# Nanobody swaps against a Chloroflexota PCRF domain-containing protein

The target was a PCRF domain-containing protein from a Chloroflexota bacterium.

Target sequence: MTNLNADDQSPEKHPSGDKAQVERYQQLVLEYEKLAAEIDGLLMRNDGGTEEMSDEDYRRYRKLADQRDEVHNQLRHLESILFDDN

Starting nanobody, numbered sequentially along the chain: QVQLQESGGGLVQPGGSLRLSCAASGTNVRSNALGWYRQAPGKERELVASIGFAGRIKYAESVEGRFTISRDNVKNTLYLQMNSLKPEDTAMYYCRDLLSGSWGQGTQVTVSS

Modelled complex:
């Protein structure tokens, strides 16, 4: 078995880095689920759609959707890293 | 505790089809990123297909158009449909749960005439 002390120049293989990325992934999943639930609640108050929303509710919906989409993009990035490096 | 159990492997002739299953417990496939990897003798493990948290699917170039990953949230099961199998697809196939880092024990696929 190769001696690990000779391979310390590869940061992607650092154990604390992988654990931190998995923990960040888990946090992002929880945030996505929270945002999705808030969006669902807002839609249910408005008969399941955006068509009957007040201007205030629509602005809140857009803010939540943009936040969810940003979290989704971060999840996609971490998935690419974590699937490829294992 | 997360447990993953692969099944559906076997011996098949070139051009044949197999469907692999990965039954999961201790985790929810809906709220997870899951993937199929394979490892042939003497080779490094490689990602074959993945399905991300929100349903984004990715395939290795060598299998695109022939393999289809899917999940069944009711049965809590991940699938890999493998069509037009080639001898180069011979490998041990593993399911992986990204959140826990857990691996199944694998199921052997052998494509031989």
């Amino acid at each position: 078995m190769t001696n690990l002390n000779a391979d310390d120049q590869s940061p992607e293989k650092h154990p604390s880095g992988d654990k931190a990325q998995v923990e960040r992934y888990q946090q992002l999943v929880l945030e996505y689920e929270k945002l999705a639930a808030e969006i669902d609640g807002l839609l249910m108050r408005n008969d399941g759609g955006t068509e009957e929303m007040s201007d205030e509710d629509y602005r809140r919906y857009r803010k939540l959707a943009d936040q969810r989409d940003e979290v989704h993009n971060q999840l996609r990035h971490l998935e690419s890293i974590l699937f490829d490096d294992n | 505790q997360v447990q993953l159990q692969e099944s559906g492997g076997g011996l098949v002739q070139p051009g044949g089809s197999l469907r692999l299953s990965c039954a999961a417990s201790g985790t929810n496939v809906r709220s997870n990123a899951l993937g199929w990897y394979r490892q042939a003798p003497g080779k490094e493990r490689e990602l074959v297909a993945s399905i991300g948290f929100a349903g984004r699917i990715k395939y290795a170039e060598s299998v695109e158009g022939r393999f289809t990953i899917s999940r069944d949230n009711v049965k809590n099961t991940l699938y890999l449909q493998m069509n037009s199998l080639k001898p180069e697809d011979t490998a041990m196939y593993y399911c992986r749960d990204l959140l826990s880092g857990s691996w199944g024990q694998g199921t052997q696929v052998t494509v031989s005439s």

All structures and effects described here were computed, and none was measured.

## The CDR loops and their bases

Trial 1 combined G35D/S50T in the binder's CDR1 and CDR2, and predicted binding was impaired. Neither the starting design nor the variant docked convincingly, so no contact could account for the loss. The start remained the baseline, the design against which each trial was judged.

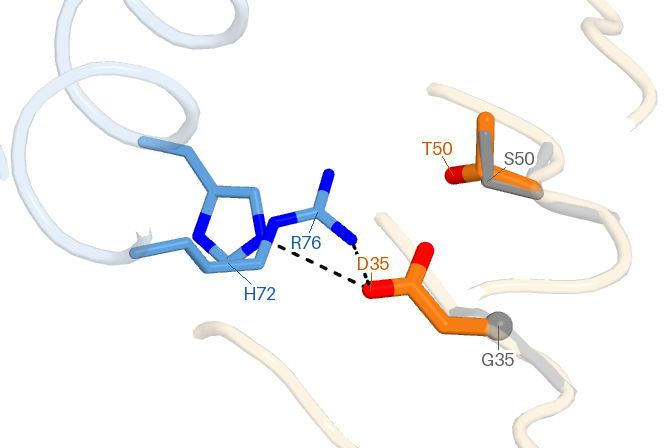
G35D/S50T near target H72 and R76, with the old binder laid onto the new pose, old side chains gray, new ones orange and target residues blue. Each close-up shows one of several predicted models, with close polar atoms joined by dashes; some don't hold up in repeat predictions, and the text doesn't count them.

In trial 2, R96T in CDR3 was predicted to make binding weaker. It removed a long, positive side chain, but without a reliable pose I could not say what that arginine had contributed.

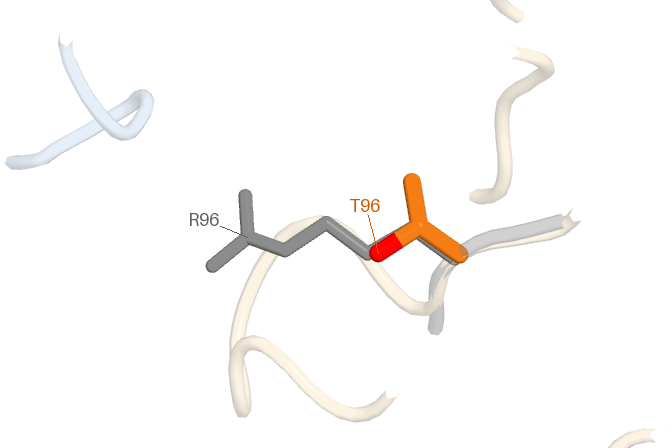
R96T, with the old binder laid onto the new pose and no target residue close enough to draw.

With L98F in trial 3, the computed strength of binding shrank. An aromatic ring at this CDR3 position left the docking as uncertain as before.

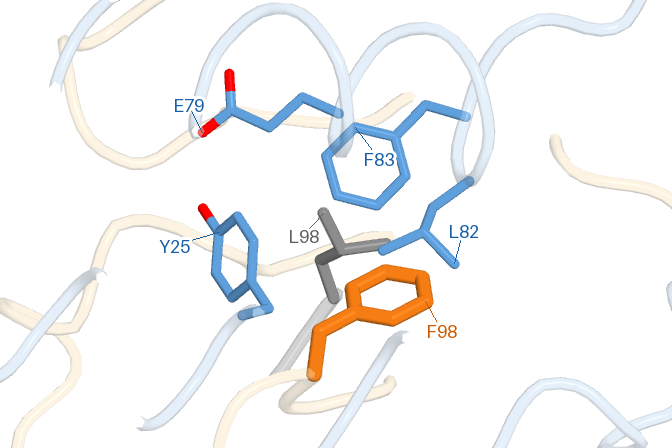
L98F with target Y25, E79, L82 and F83.

Trial 4 brought F53I to CDR2, and the predicted result was a decline. The swap kept a hydrophobic side chain but gave up the flat ring, and again the placement was too doubtful to interpret.

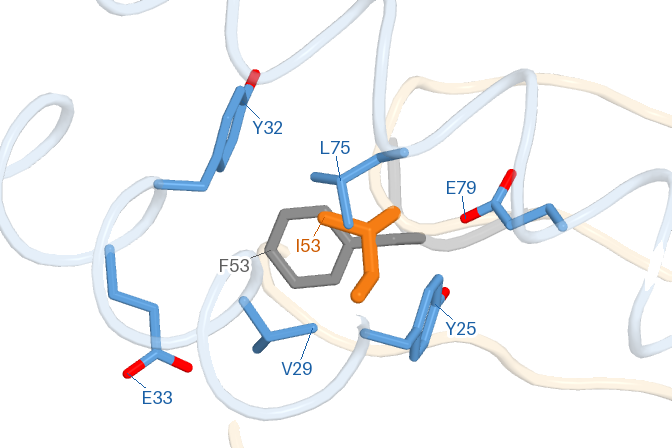
F53I with target Y25, V29, Y32, E33, L75 and E79.

After F53Y/L98G in trial 5, the modelled binder held on more loosely than the baseline. One swap added a hydroxyl and the other deleted a side chain, and their effects could not be separated in a complex that remained unresolved.

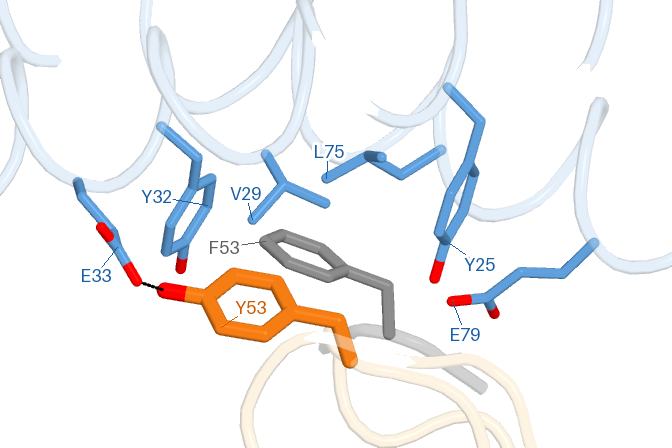
F53Y among target Y25, Y32, E33 and E79, with the old binder laid onto the new pose.

Taken alone in trial 6, S50M appeared to disfavor predicted binding. Like the earlier threonine at this CDR2 position, the longer methionine came with no trustworthy pose.

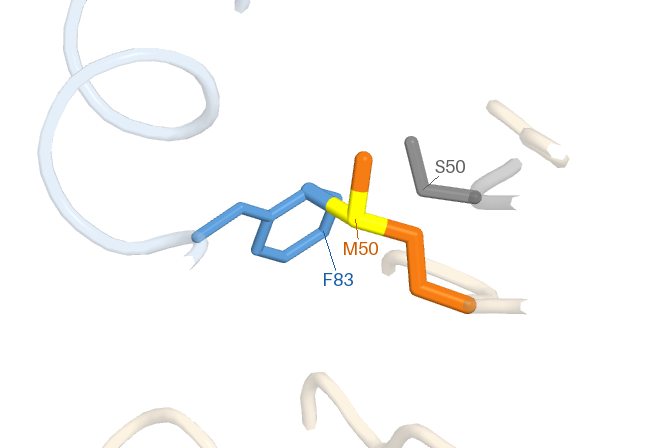
S50M beside target F83.

Trial 7 tested L34F in CDR1, and predicted binding was essentially unchanged. This position usually points into a nanobody's core, which may explain the indifference, though the docking was still ambiguous.

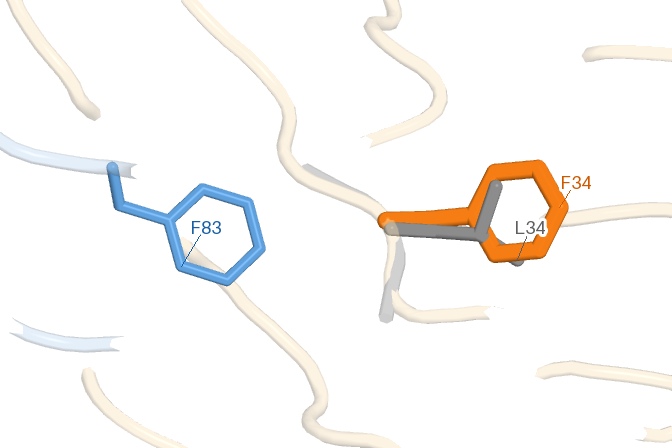
L34F with target F83.

## CDR2 and its neighbouring loops

In trial 8, F53Y/L98Y was predicted to weaken binding, and no clear pose emerged. Every variant that had replaced binder L98 had now lost ground, hinting that leucine suited that position.

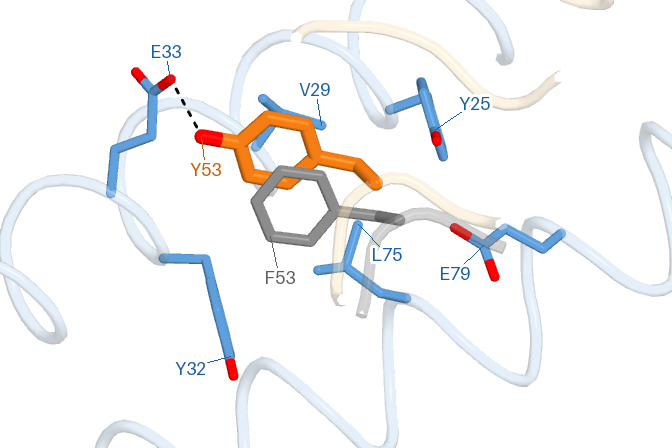
F53Y with target Y25, V29, Y32, E33, L75 and E79.

For S31N/L34Y in trial 9, the computed strength of binding held about steady. These CDR1 swaps did not settle the docking either, and the starting design was still the baseline.

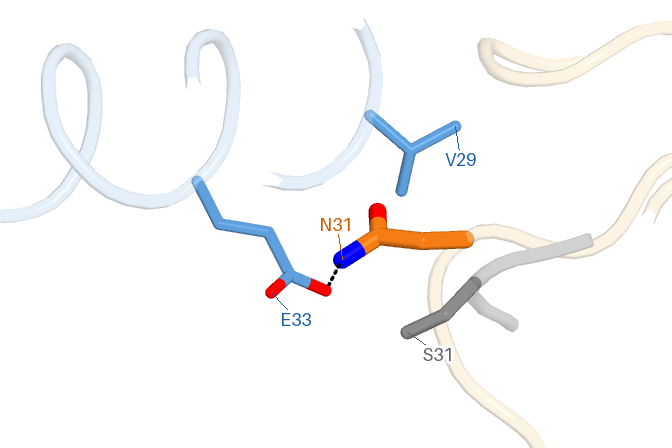
S31N beside target V29 and E33.

Trial 10 made the CDR2 swap G52A, and the outcome was a predicted improvement. A credible pose appeared, with the new methyl group resting against target E79 and F83. Alanine probably supplied a small nonpolar surface that glycine lacked, and it may also have stiffened the loop. G52A was carried forward.

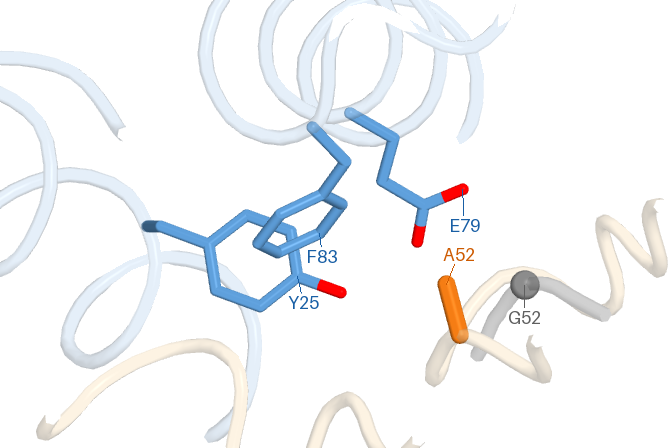
G52A with target Y25, E79 and F83.

After S31F in trial 11, the binder was predicted to grip more tightly than the baseline. In CDR1, serine had donated a hydrogen bond to target E33, whereas phenylalanine lay against both V29 and E33 of that helix. Covering the valine and the glutamate's aliphatic stem was apparently worth more than an exposed hydrogen bond, for which water competes. S31F joined the baseline.

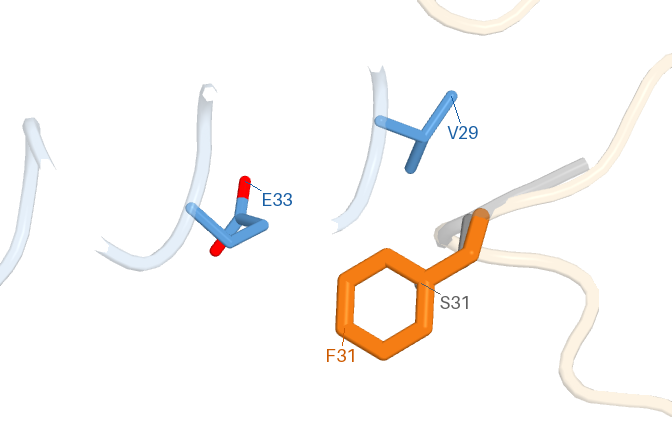
S31F beside target V29 and E33.

Trial 12 paired R56G in CDR2 with L99W in CDR3, which appeared to disfavor computed binding. Binder R56 had lain along target E79, S80 and D84, forming a salt bridge with D84, and glycine kept no lasting contact. Binder L99 had touched target V22, Y25 and F83. The tryptophan instead met Y25, Q26 and V29, with its backbone hydrogen-bonded to Q26.

The whole pose moved. Binder L47 and S50 came against target F83, and binder Y37 hydrogen-bonded to its backbone. Meanwhile binder R30 lost its salt bridge to target E33, binder F31 left target V29, and binder A52 left target F83. Either swap could have driven this, and neither was kept.

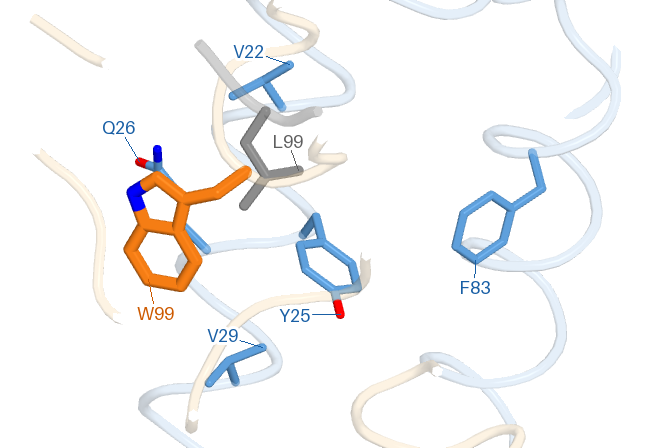
L99W with target V22, Y25, Q26, V29 and F83.

Trial 13 combined F31L/F53Y, and predicted binding improved. Leucine covered the same target residues, V29 and E33, as the phenylalanine before it. Binder Y53 preserved the old ring's packing against target V29, Y32 and L75, along with the backbone hydrogen bonds to target Y25 and E79. It also reached E33, packing against it and forming a hydrogen bond.

A hydroxyl is a natural partner for a carboxylate at the rim of a hydrophobic patch, but the two swaps were never separated, so neither could claim the gain. F53Y had also featured in losing trials, though with L98 replaced and on an earlier baseline. Both swaps were carried forward.

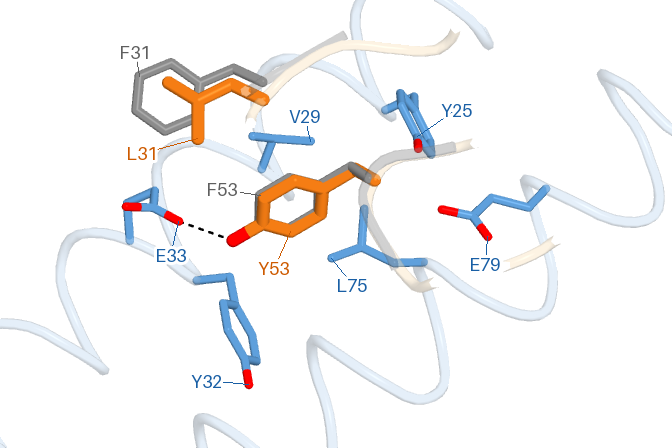
F31L/F53Y with target Y25, V29, Y32, E33, L75 and E79.

In trial 14, Y53V/L98I was predicted to make binding much weaker. Binder Y53 had bridged the two target helices, and binder L98 had leaned on target F83, but the variant could no longer be docked with confidence. Valine was probably too short to span that gap, and isoleucine branches closer to the backbone than leucine does. The blame could not be divided, although the earlier loss with F53I also suggested a need for a ring.

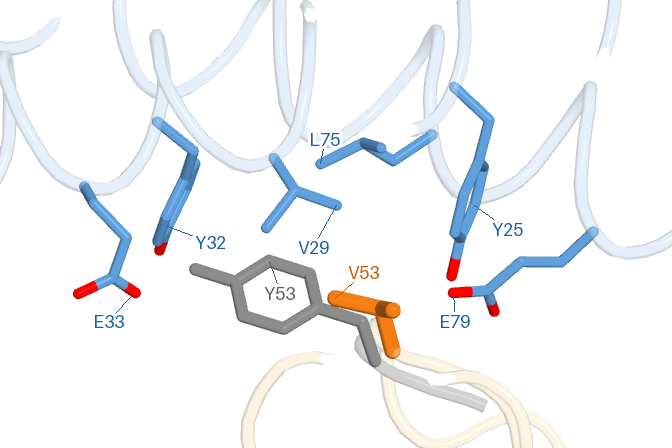
Y53V among target Y25, V29, Y32 and L75, with the variant laid onto the earlier design's pose.

## CDR1 and CDR3

With A33Y in trial 15, the computed strength of binding fell sharply. The binder's alanine, in CDR1, had touched only target F83. Tyrosine kept that contact, added target Y25 and E79, and hydrogen-bonded to the E79 backbone. However, binder A52 lost target F83, and binder R56 ended up near the like-charged target R76. I inferred that the ring had crowded a snug site and disturbed CDR2, at a cost its extra contacts could not repay.

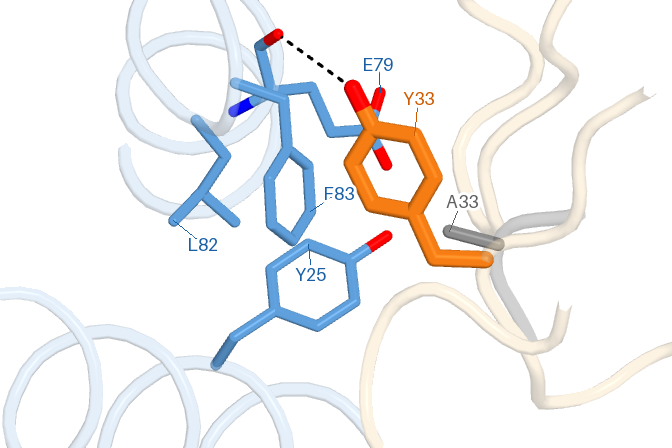
A33Y with target Y25, E79, L82 and F83.

Trial 16 tried L99W alone, and the result was a large predicted decline. Leucine had nestled among target V22, Y25, Q26 and F83. Tryptophan kept only Q26 of these, gaining a backbone hydrogen bond to it and a contact with target V29, while binder A54 came away from target R76. As in trial 12, the indole seemed too bulky for the leucine's place between V22 and F83.

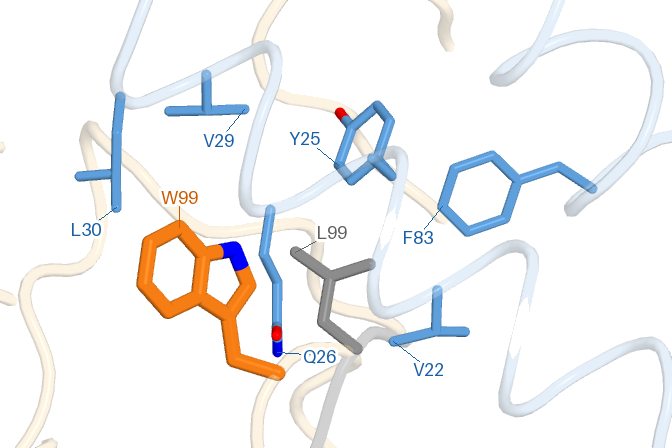
L99W with target V22, Y25, Q26, V29, L30 and F83.

After N28I in trial 17, the modelled binder held on far more loosely than the baseline. Neither side chain at this CDR1 position touched the target consistently, so the effect seemed indirect. Binder R30 lost its salt bridge to target E33, and binder L31 left target V29 and E33. In exchange, binder N32 met target V29 and made a backbone hydrogen bond to target Y25, and binder A54 touched target H72. Asparagine often supports turns, and a branched hydrophobic residue may have reshaped the loop.

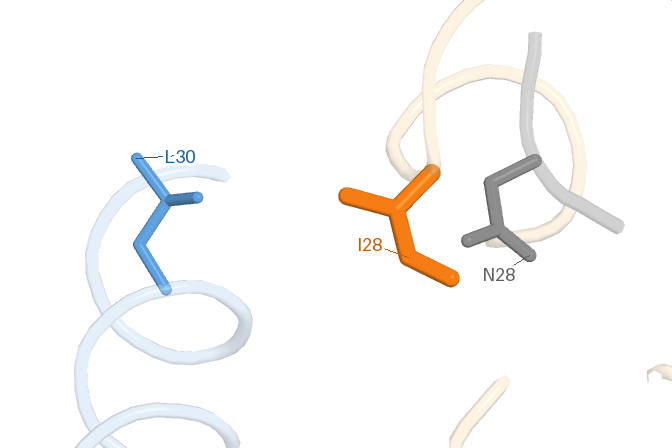
N28I near target L30, with the old binder laid onto the new pose.

## The assembled interface

The best design came from trial 13 and differed from the start by S31L/G52A/F53Y. Its predicted binding was far better than the starting nanobody's, although the modelled interface carried only moderate confidence.

Final sequence: QVQLQESGGGLVQPGGSLRLSCAASGTNVRLNALGWYRQAPGKERELVASIAYAGRIKYAESVEGRFTISRDNVKNTLYLQMNSLKPEDTAMYYCRDLLSGSWGQGTQVTVSS

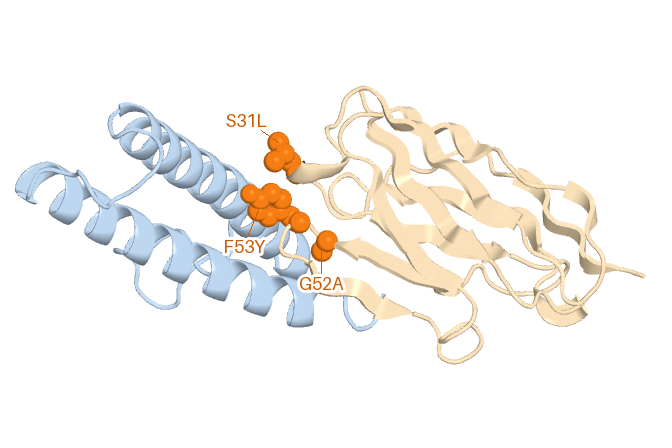
The final complex, with the target pale blue, the binder pale orange and the side chains that differ from the start as orange spheres.

The predictions favored a binder that covered the nonpolar surface of two target helices and met the acidic residues along its edges. At the centre, binder position 53 wanted an aromatic ring against target V29, Y32 and L75, with tyrosine also able to hydrogen-bond to E33. Binder position 31 favored a hydrophobic side chain over target V29 and E33. Around target F83, the preferred fit used alanines at binder positions 33 and 52 and leucines at 98 and 99, with L99 extending to target V22, Y25 and Q26.

At the edges, binder R30 and R56 paired with target E33 and D84, and the backbone of binder residues 53, 54 and 56 hydrogen-bonded to target E79. These looked worth preserving, though none was tested alone. The predictions argued against bulky rings at binder positions 33 and 99, short branched residues at 53, replacing L98, and putting isoleucine in place of N28, which appeared to support CDR1 without steadily touching the target.